Interviewer: The target is a PRC-barrel domain-containing protein from Archaea: MVKYAIARQLAGKRIITTDGEELGRIVDLYINDVNGKIERVLIEPNPDSSLAERAEKEGAGLITLPYSSVLDVKDVMVVDRRELATA

The starting antibody Fv, with heavy (HC) and light (LC) chains each numbered sequentially, is: VH: QVQLKQSGAELMKPGASVKISCKATGYSFTNSYMEWVKQRPGHGLEWIGEIDPENGETNYNEKFKGKATLTADTSSNTAYMQLSSLTSEDSAVYYCARPDSRRIFLDPYAPFDFWGQGTSVTVSS VL: DIQLTQSPASLSASVGETVTITCRASGNIDDDLAWYQQKQGKSPQLLVYNAKYLADGVPSRFSGSGSGTQYSLKINSLQPEDFGNYYCQHKSESSATFGGGTKLELK

Folding the sequences together gives this model.
């Protein structure tokens, strides 16, 4: 069952904020079980990023952001710095 | 809320067949494989096979080919496993389980994040 | 096909102790390894996926580690509810394999 083959090319991409800070690397995308929409990004945080500490925690050692915070995806994933608040 | 509800315990005679059901609620039934697992006391967990409910395609553990038959009914969101030619070796608890369909990078390697409650099958001597 | 060898088969420990369970794969599995807990009379429950990430609701006293063919589950400061059976699992594209299990008993 290989449904998200193109999205899987995002695995491990660096996540950069709109002001250039490296937040971490993408670990996975969470989808809605009912409709298949991508809802959240699961991120392995950059330990040197103070912005990563502001993001919502997801278990031990990971953070998450709404997918709506993603502004652009090319060689890196660009997220809106203003979305780095407790959800 | 994801839930997998299995049919009740079965007491069977050798040589008979049994069909176990697994009804899925709380997610899109056709967007995830359904997995089947056998547990005998002292033998741990054994993977039986899986079915894609969308198209009926199956993968079986070679050990269970000819023993187990997996089917799915998308109108009732229910998966089935039939065990044929029952022997005492088939006495076990049988589980259905769902590979995690919420995290797309894990597919097709996703672990099983929800399990049914198990169905005990006892084959009399 | 990948085979998983889990050790030890059984382990006795006291509340508050730290224990480690290991799982060895017959070939490289690239961190495609999960850990499950099964309490007496209950279904298995996912603890760890992708070798090191905790499933939702799993306490931080659990941790997974390893790479290649060698993987471990560590439980810090055991609680009474942690006793039971533990299984590692590798899922491939068309099959799945479980380790033989580890029974964790109160000493």
């Amino acid at each position: 069952m290989v449904k998200y083959a193109i999205a899987r090319q995002l695995a491990g991409k660096r996540i950069i904020t709109t002001d250039g800070e490296e937040l971490g690397r993408i670990v996975d995308l969470y989808i809605n079980d009912v409709n298949g929409k991508i809802e959240r990004v699961l991120i392995e945080p950059n330990p040197d990023s103070s912005l990563a500490e502001r993001a919502e925690k997801e278990g031990a050692g990971l953070i998450t952001l709404p997918y709506s915070s993603v502004l652009d995806v090319k060689d890196v994933m660009v997220v809106d710095r203003r979305e780095l608040a407790t959800a | 809320q994801v839930q997998l509800k299995q049919s009740g315990a079965e007491l069977m005679k050798p040589g008979a067949s049994v069909k176990i059901s697994c009804k899925a609620t709380g997610y899109s039934f056709t967007n995830s494989y359904m997995e089947w697992v056998k547990q005998r006391p002292g033998h741990g967990l054994e993977w039986i096979g899986e079915i894609d409910p969308e198209n009926g395609e199956t993968n079986y553990n070679e050990k269970f080919k000819g023993k187990a038959t997996l089917t799915a009914d998308t109108s009732s969101n229910t998966a089935y496993m039939q065990l044929s030619s029952l022997t005492s070796e088939d006495s076990a608890v049988y589980y259905c389980a769902r590979p995690d369909s919420r995290r797309i990078f894990l597919d097709p390697y996703a672990p099983f994040d929800f399990w049914g409650q198990g169905t005990s099958v006892t084959v009399s001597s | 096909d990948i085979q998983l060898t889990q050790s030890p088969a059984s382990l006795s420990a006291s509340v508050g102790e730290t224990v480690t369970i290991t799982c060895r794969a017959s070939g490289n599995i690239d961190d495609d390894l999960a850990w499950y807990q099964q309490k007496q009379g209950k279904s298995p429950q996912l603890l760890v996926y992708n070798a090191k990430y905790l499933a939702d609701g799993v306490p931080s006293r659990f941790s997974g580690s390893g790479s290649g063919t060698q993987y471990s589950l560590k439980i810090n400061s055991l609680q009474p509810e942690d006793f039971g059976n533990y299984y590692c699992q590798h899922k491939s594209e068309s099959s799945a394999t479980f380790g033989g299990g580890t029974k964790l008993e109160l000493k």

Designer: All structures and binding effects here are computed predictions, not laboratory measurements.

Interviewer: The first step is HC S28→Y, in CDR-H1, where serine makes a backbone-to-backbone hydrogen bond with target D33. What happens?

Designer: It is predicted to weaken binding. No reliable pose emerges, so the cause is unclear.

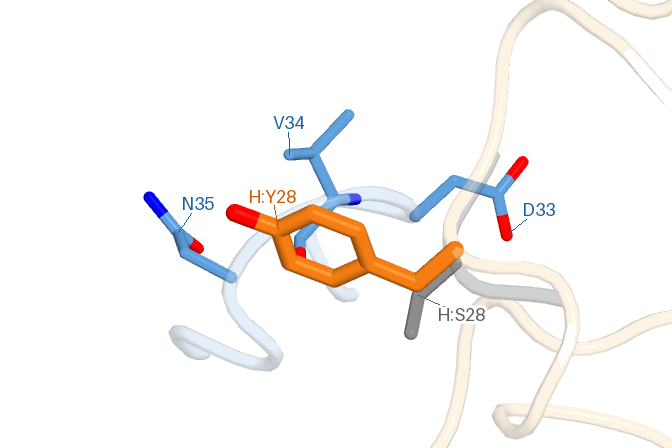
HC S28→Y on the earlier pose near target D33, V34 and N35, with the old side chain gray, the new orange and target residues blue. The close-ups each come from a single predicted structure, whose polar contacts are dashed; the description keeps to bonds found in a majority of the models.

Interviewer: And HC I104→M, in CDR-H3? Isoleucine rests against target Y4, L29 and I31, while its backbone bonds to target R8, D28 and L29.

Designer: This replacement is also predicted to weaken binding, with no dependable pose. Flexible methionine may brace the loop less well than branched isoleucine in this setting.

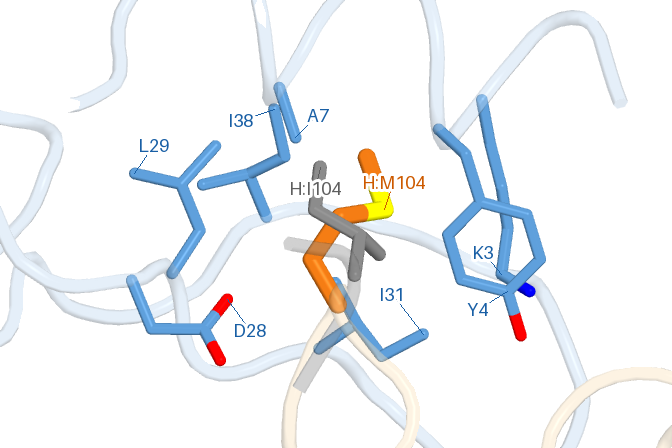
HC I104→M with target Y4, L29 and I31.

Interviewer: Further along that loop is HC D107→I. The aspartate has a backbone hydrogen bond with target R8.

Designer: That is predicted to strengthen binding, so I107 joins the baseline. It only grazes target Y4 and R8, while HC F105 gains contact with target A7. Removing a charge beside a hydrophobic patch may help the loop settle.

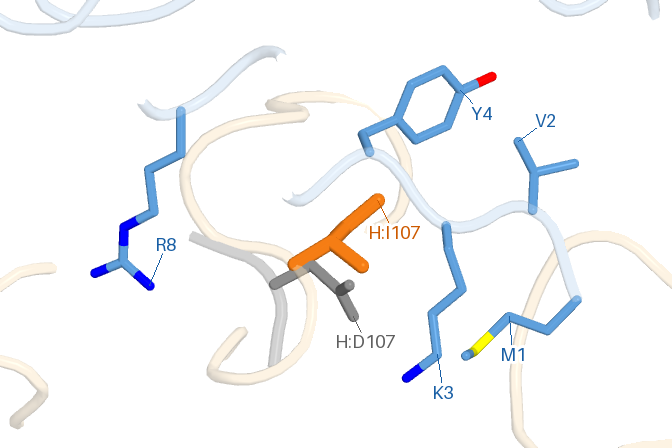
HC D107→I with target Y4 and R8.

Interviewer: What does HC S28→Y do on this baseline, where serine still bonds to the backbone of target D33?

Designer: The prediction is weaker binding. Tyrosine lies against target V34, and HC I104 reaches target I38, but the D33 bond disappears. The added packing apparently fails to repay that loss.

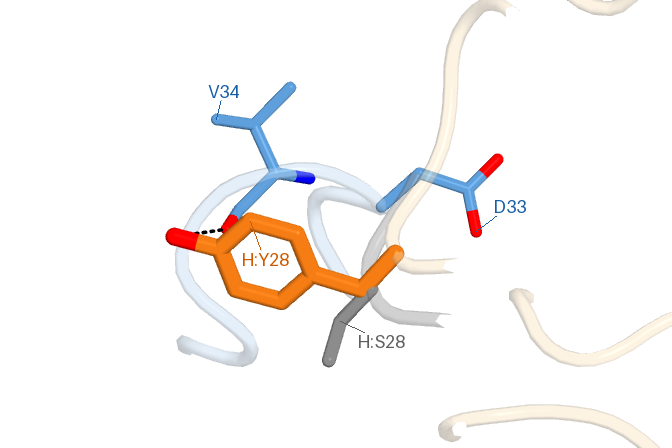
HC S28→Y with target D33 and V34.

Interviewer: Next come HC Y33→F, HC F105→D, LC D32→N and LC Y53→L together. HC Y33 touches target M1, and LC Y53 target V27 and L62, while LC D32 has no stable contact. HC F105 nestles among target A7, R8, L10, A11 and I26 through L29.

Designer: Together they are predicted to weaken binding greatly, leaving no credible pose. A charge in the largely hydrophobic site of F105 is a suspect, but this step cannot separate the replacements.

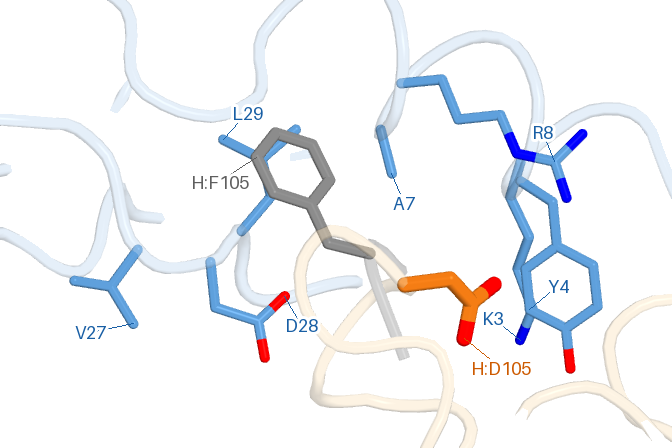
HC F105→D with target A7, R8, V27 and L29.

Interviewer: How does HC I104→M fare with I107 present? The isoleucine at 104 still meets target Y4, L29 and I31.

Designer: Predicted binding is essentially unchanged, and the baseline stays. Methionine keeps those contacts and the backbone bonds to target D28 and L29, adding target A7 and I38, while HC R103 loses target L42. Its tolerance here seems to depend on the surrounding loop.

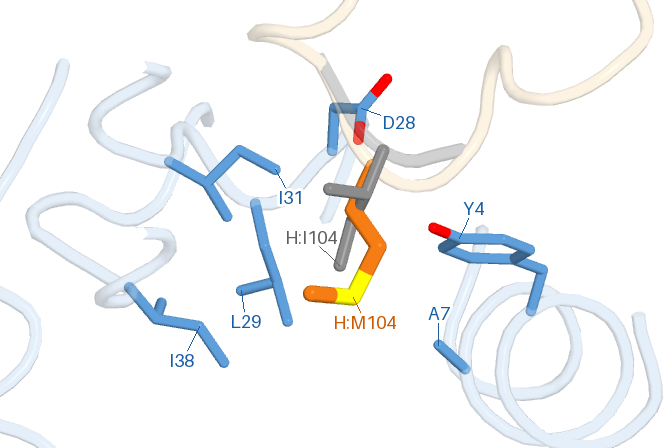
HC I104→M with target Y4, A7, L29, I31 and I38.

Interviewer: Consider HC S101→K, in CDR-H3, where serine hydrogen-bonds to target D33.

Designer: Lysine is predicted to weaken binding. It lies along target D33 and bonds to its backbone, without forming a salt bridge. HC R98 pairs with that aspartate in the starting design, so another long, positive side chain may offer little.

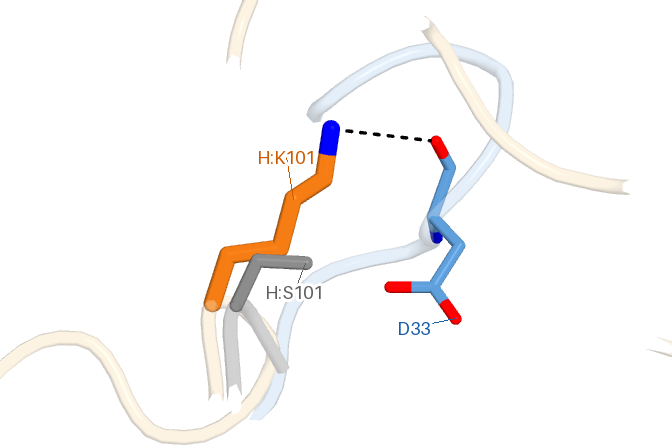
HC S101→K with target D33.

Interviewer: What about HC F105→H? Phenylalanine sits between the target's helix around A7 and its strand from I26 to L29.

Designer: Histidine is predicted to weaken binding sharply, and no pose can be trusted. A ring alone seems insufficient: this one is smaller and more polar, probably a poor match for target L10, I26 and L29.

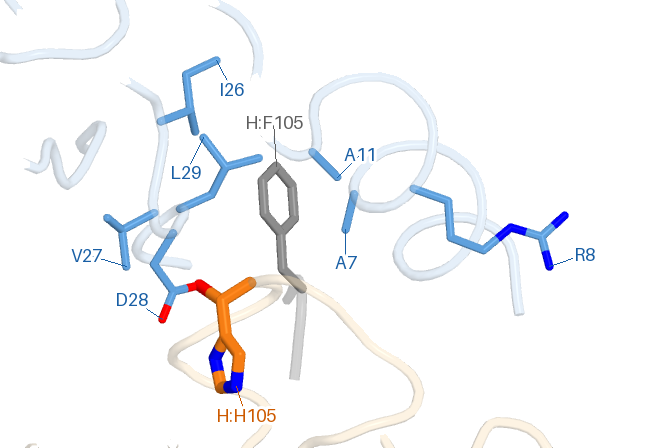
HC F105→H with target A7, A11, I26 and L29.

Interviewer: Then HC I104→E, changing the side chain that contacts target Y4, L29 and I31.

Designer: The model predicts much weaker binding and finds no convincing pose. Glutamate would probably have to give up water to sit among those hydrophobic groups, a cost that isoleucine and methionine largely avoid.

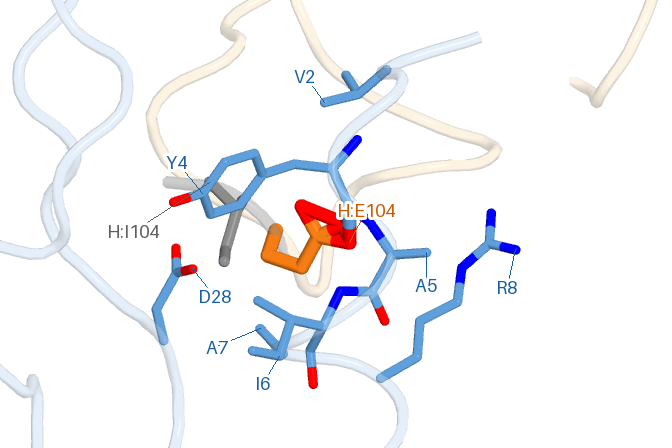
HC I104→E with target Y4, A7, R8 and D28.

Interviewer: And HC F105→D alone? Besides its packing, F105 makes backbone bonds to target R8 and D28.

Designer: By itself it is predicted to weaken binding severely, again without a settled pose. Aspartate removes the broad nonpolar surface and brings negative charge near target D28. That could suffice to explain the earlier combined result.

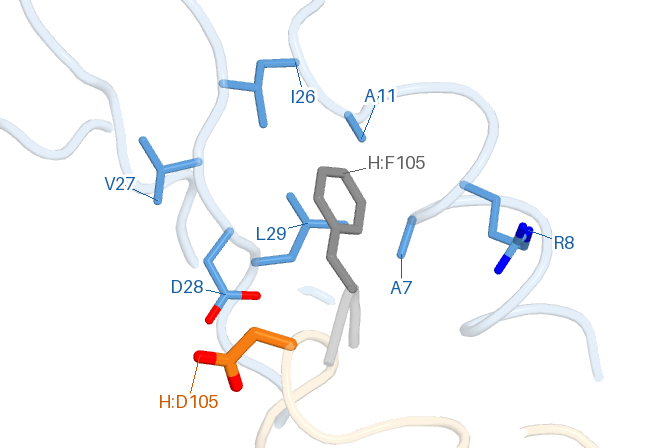
HC F105→D with target R8, I26, D28 and L29.

Interviewer: Back in CDR-H1, HC Y33→W enlarges the ring that leans on target M1.

Designer: Binding is predicted to stay about level, so the baseline keeps tyrosine. Tryptophan holds no lasting target contact, suggesting that the M1 contact contributes little in this pose.

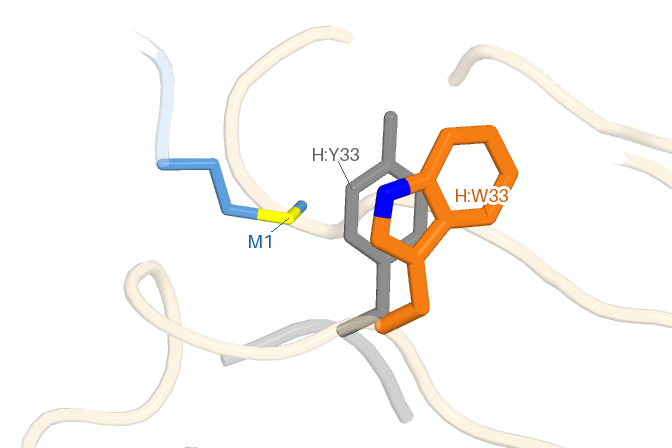
HC Y33→W with target M1.

Interviewer: Now take HC S28→Y, HC E54→Y, HC I104→Q and LC D32→Y. S28 bonds to target D33, E54 in CDR-H2 brushes target M1, I104 meets target Y4, L29 and I31, and LC D32 has no regular partner.

Designer: This set is predicted to weaken binding heavily, with no reliable pose. Polar glutamine in the hydrophobic site at 104 is a plausible cause, though the replacements share the result.

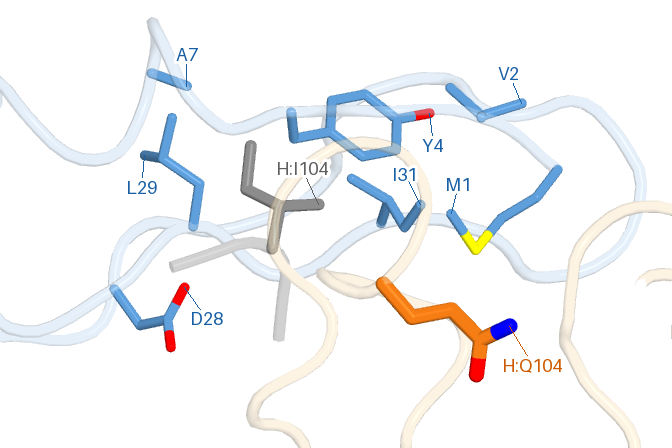
HC I104→Q on the earlier pose, with target Y4, L29 and I31.

Interviewer: What of HC S28→Y, N31→A, I104→M and L106→Q together? S28 and I104 have the contacts just described, N31 skims target M1 and D33, and L106 skims target D28.

Designer: They are predicted to strengthen binding greatly, and all four enter the baseline. The pose shifts. HC Y28 keeps the backbone bond to target D33 while lying against target N35 and G36. HC M104 contacts target A7, L29 and I31, whereas HC A31 and Q106 touch the target only lightly.

Elsewhere, HC Y33 gains target Y4, HC E50 gains target M1, and HC D52 forms a salt bridge with target K3. HC Y27 and S101 lose their hold on target D33, and HC R102 on target Y30. Neither Y28 nor M104 helps alone, so the small alanine may make room for a new fit, but no single replacement can take the credit.

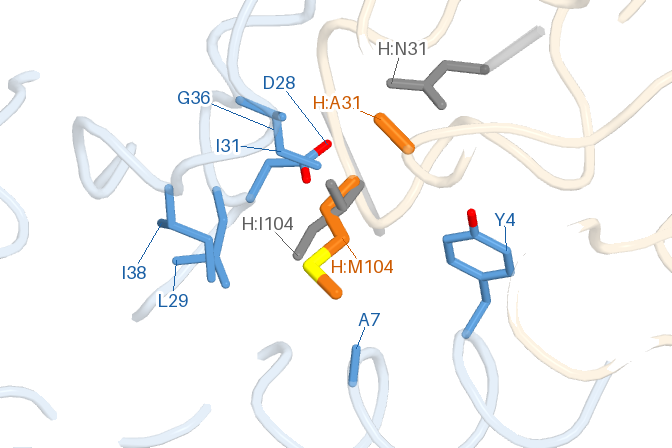
HC I104→M and N31→A with target Y4, A7, L29, I31 and G36.

Interviewer: From there, try HC Y33→E, I51→V, D52→F and F105→L. Y33 contacts target M1 and Y4, I51 grazes target M1, D52 meets target M1 and K3, and F105 occupies its usual site.

Designer: Far weaker binding is predicted, and the pose is unresolved. Two aromatic rings and the partner in a salt bridge go at once. Any could matter, so leucine at 105 cannot be judged separately.

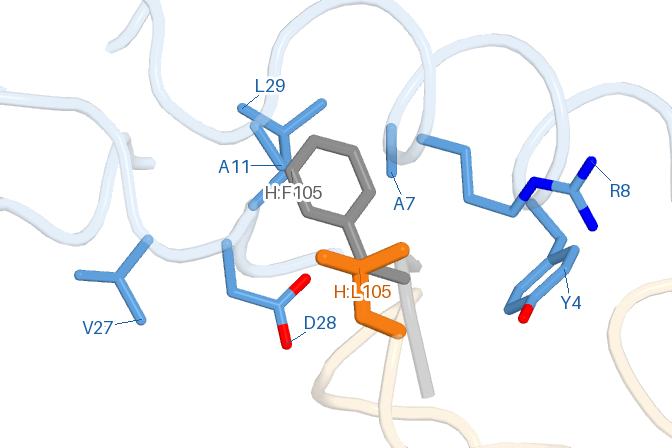
HC F105→L with target A7, A11, V27 and L29.

Interviewer: How about HC S101→Y? Serine now makes only glancing contact with target I31 and D33.

Designer: Tyrosine is predicted to weaken binding. It presses against both residues and hydrogen-bonds to D33, yet HC E57 loses its contact with target M1 and its bond to the backbone of target V2. As with lysine, extra bulk may unsettle the wider fit.

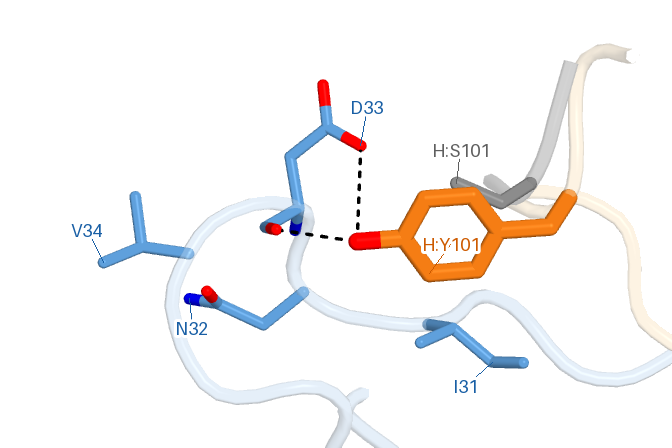
HC S101→Y with target I31 and D33.

Interviewer: Suppose HC Y28→S, A31→N, M104→I and I107→D restore those starting residues. Y28 contacts target D33, N35 and G36, A31 brushes target Y4 and G36, M104 meets target A7, L29 and I31, and I107 rests on target Y4.

Designer: The reversal is predicted to weaken binding substantially. HC D107 bonds to target K3 and R8, and HC Y27 and S101 regain target D33. However, HC S28 trades target N35 and G36 for V34, HC Y33 loses target Y4, and HC E50 and E57 lose target M1. Packing around the target's N-terminus seems worth more than the recovered bonds. Q106 remains, so it alone does not preserve the gain.

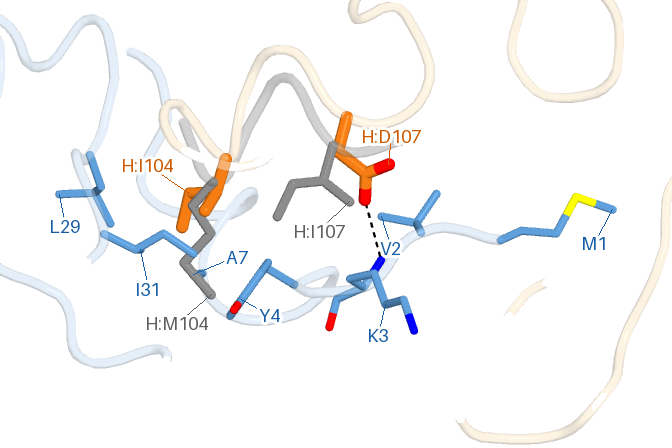
HC M104→I and I107→D with target K3, Y4, L29 and I31.

Interviewer: What follows from HC E54→K? In this baseline, glutamate forms a salt bridge with target K3.

Designer: Reversing the charge is predicted to weaken binding dramatically. Lysine finds no stable partner and the pose moves, probably because attraction to K3 becomes repulsion. HC Y109 and LC D32 engage target R8, and LC Y53 meets target V27, but HC Y28 loses target N35 and G36, and HC Y33 loses target Y4.

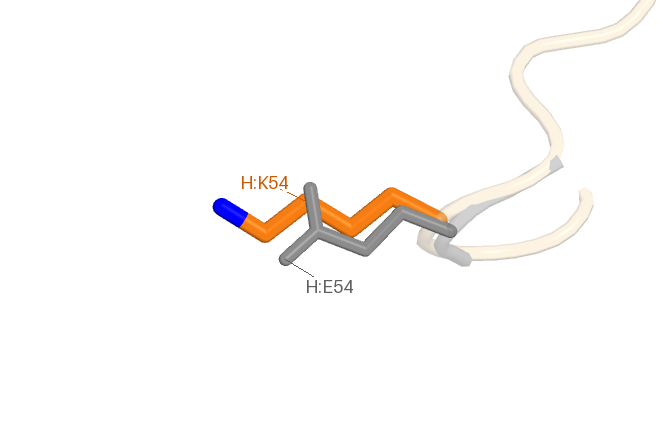
HC E54→K, with the old binder laid onto the new pose and no target residue close enough to draw.

Interviewer: And HC Y109→T, in CDR-H3, where tyrosine just reaches target R8?

Designer: Predicted binding hardly changes, and the baseline is retained. Threonine has no consistent target contact, while HC M104 picks up target Y4. The ring at 109 appears dispensable.

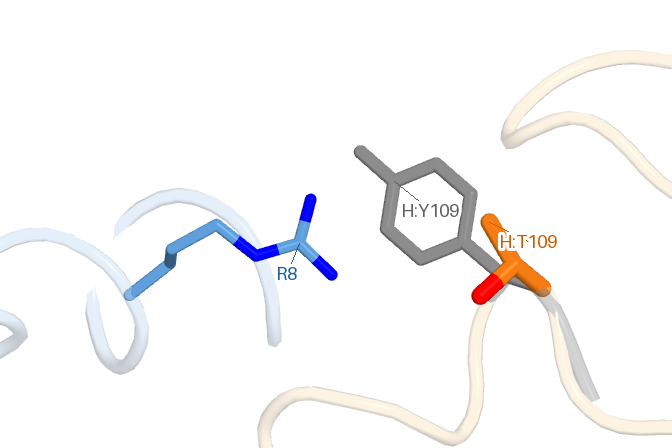
HC Y109→T with target R8.

Interviewer: Which design comes out best overall?

Designer: The one carrying HC S28→Y, N31→A, I104→M, L106→Q and D107→I. It is predicted to bind far more strongly than the start, with moderate confidence in its interface: VH: QVQLKQSGAELMKPGASVKISCKATGYYFTASYMEWVKQRPGHGLEWIGEIDPENGETNYNEKFKGKATLTADTSSNTAYMQLSSLTSEDSAVYYCARPDSRRMFQIPYAPFDFWGQGTSVTVSS VL: DIQLTQSPASLSASVGETVTITCRASGNIDDDLAWYQQKQGKSPQLLVYNAKYLADGVPSRFSGSGSGTQYSLKINSLQPEDFGNYYCQHKSESSATFGGGTKLELK

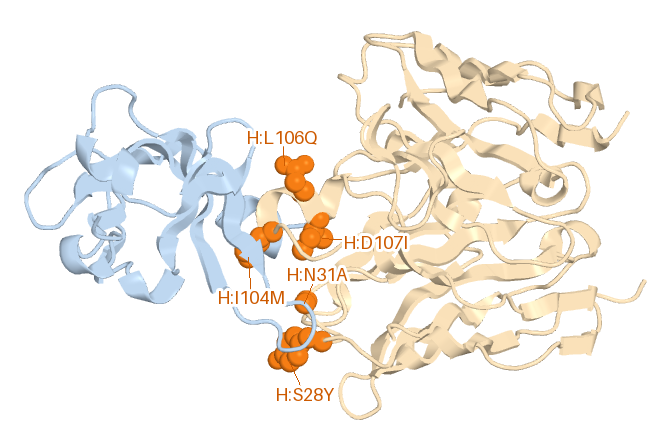
The final complex, with the target pale blue, the binder pale orange and side chains that differ from the start as orange spheres.

Interviewer: What does this target want from a binder?

Designer: The predictions favor a hydrophobic CDR-H3 whose backbone bonds to the target strand around D28 to I31. That means phenylalanine at HC 105, methionine or isoleucine at HC 104, and isoleucine at HC 107 against target Y4. They also favor complementary charges around that core: HC D52 and E54 for target K3, HC R98 for target D33, and HC R103 for target D28.

Avoid charged or polar side chains at HC 104 and 105, positive charge at HC 54, and bulk at HC 101. Tyrosine at HC 28 is favored only in combination with A31, M104 and Q106, and extra local contacts count for little if the rest of the interface loosens.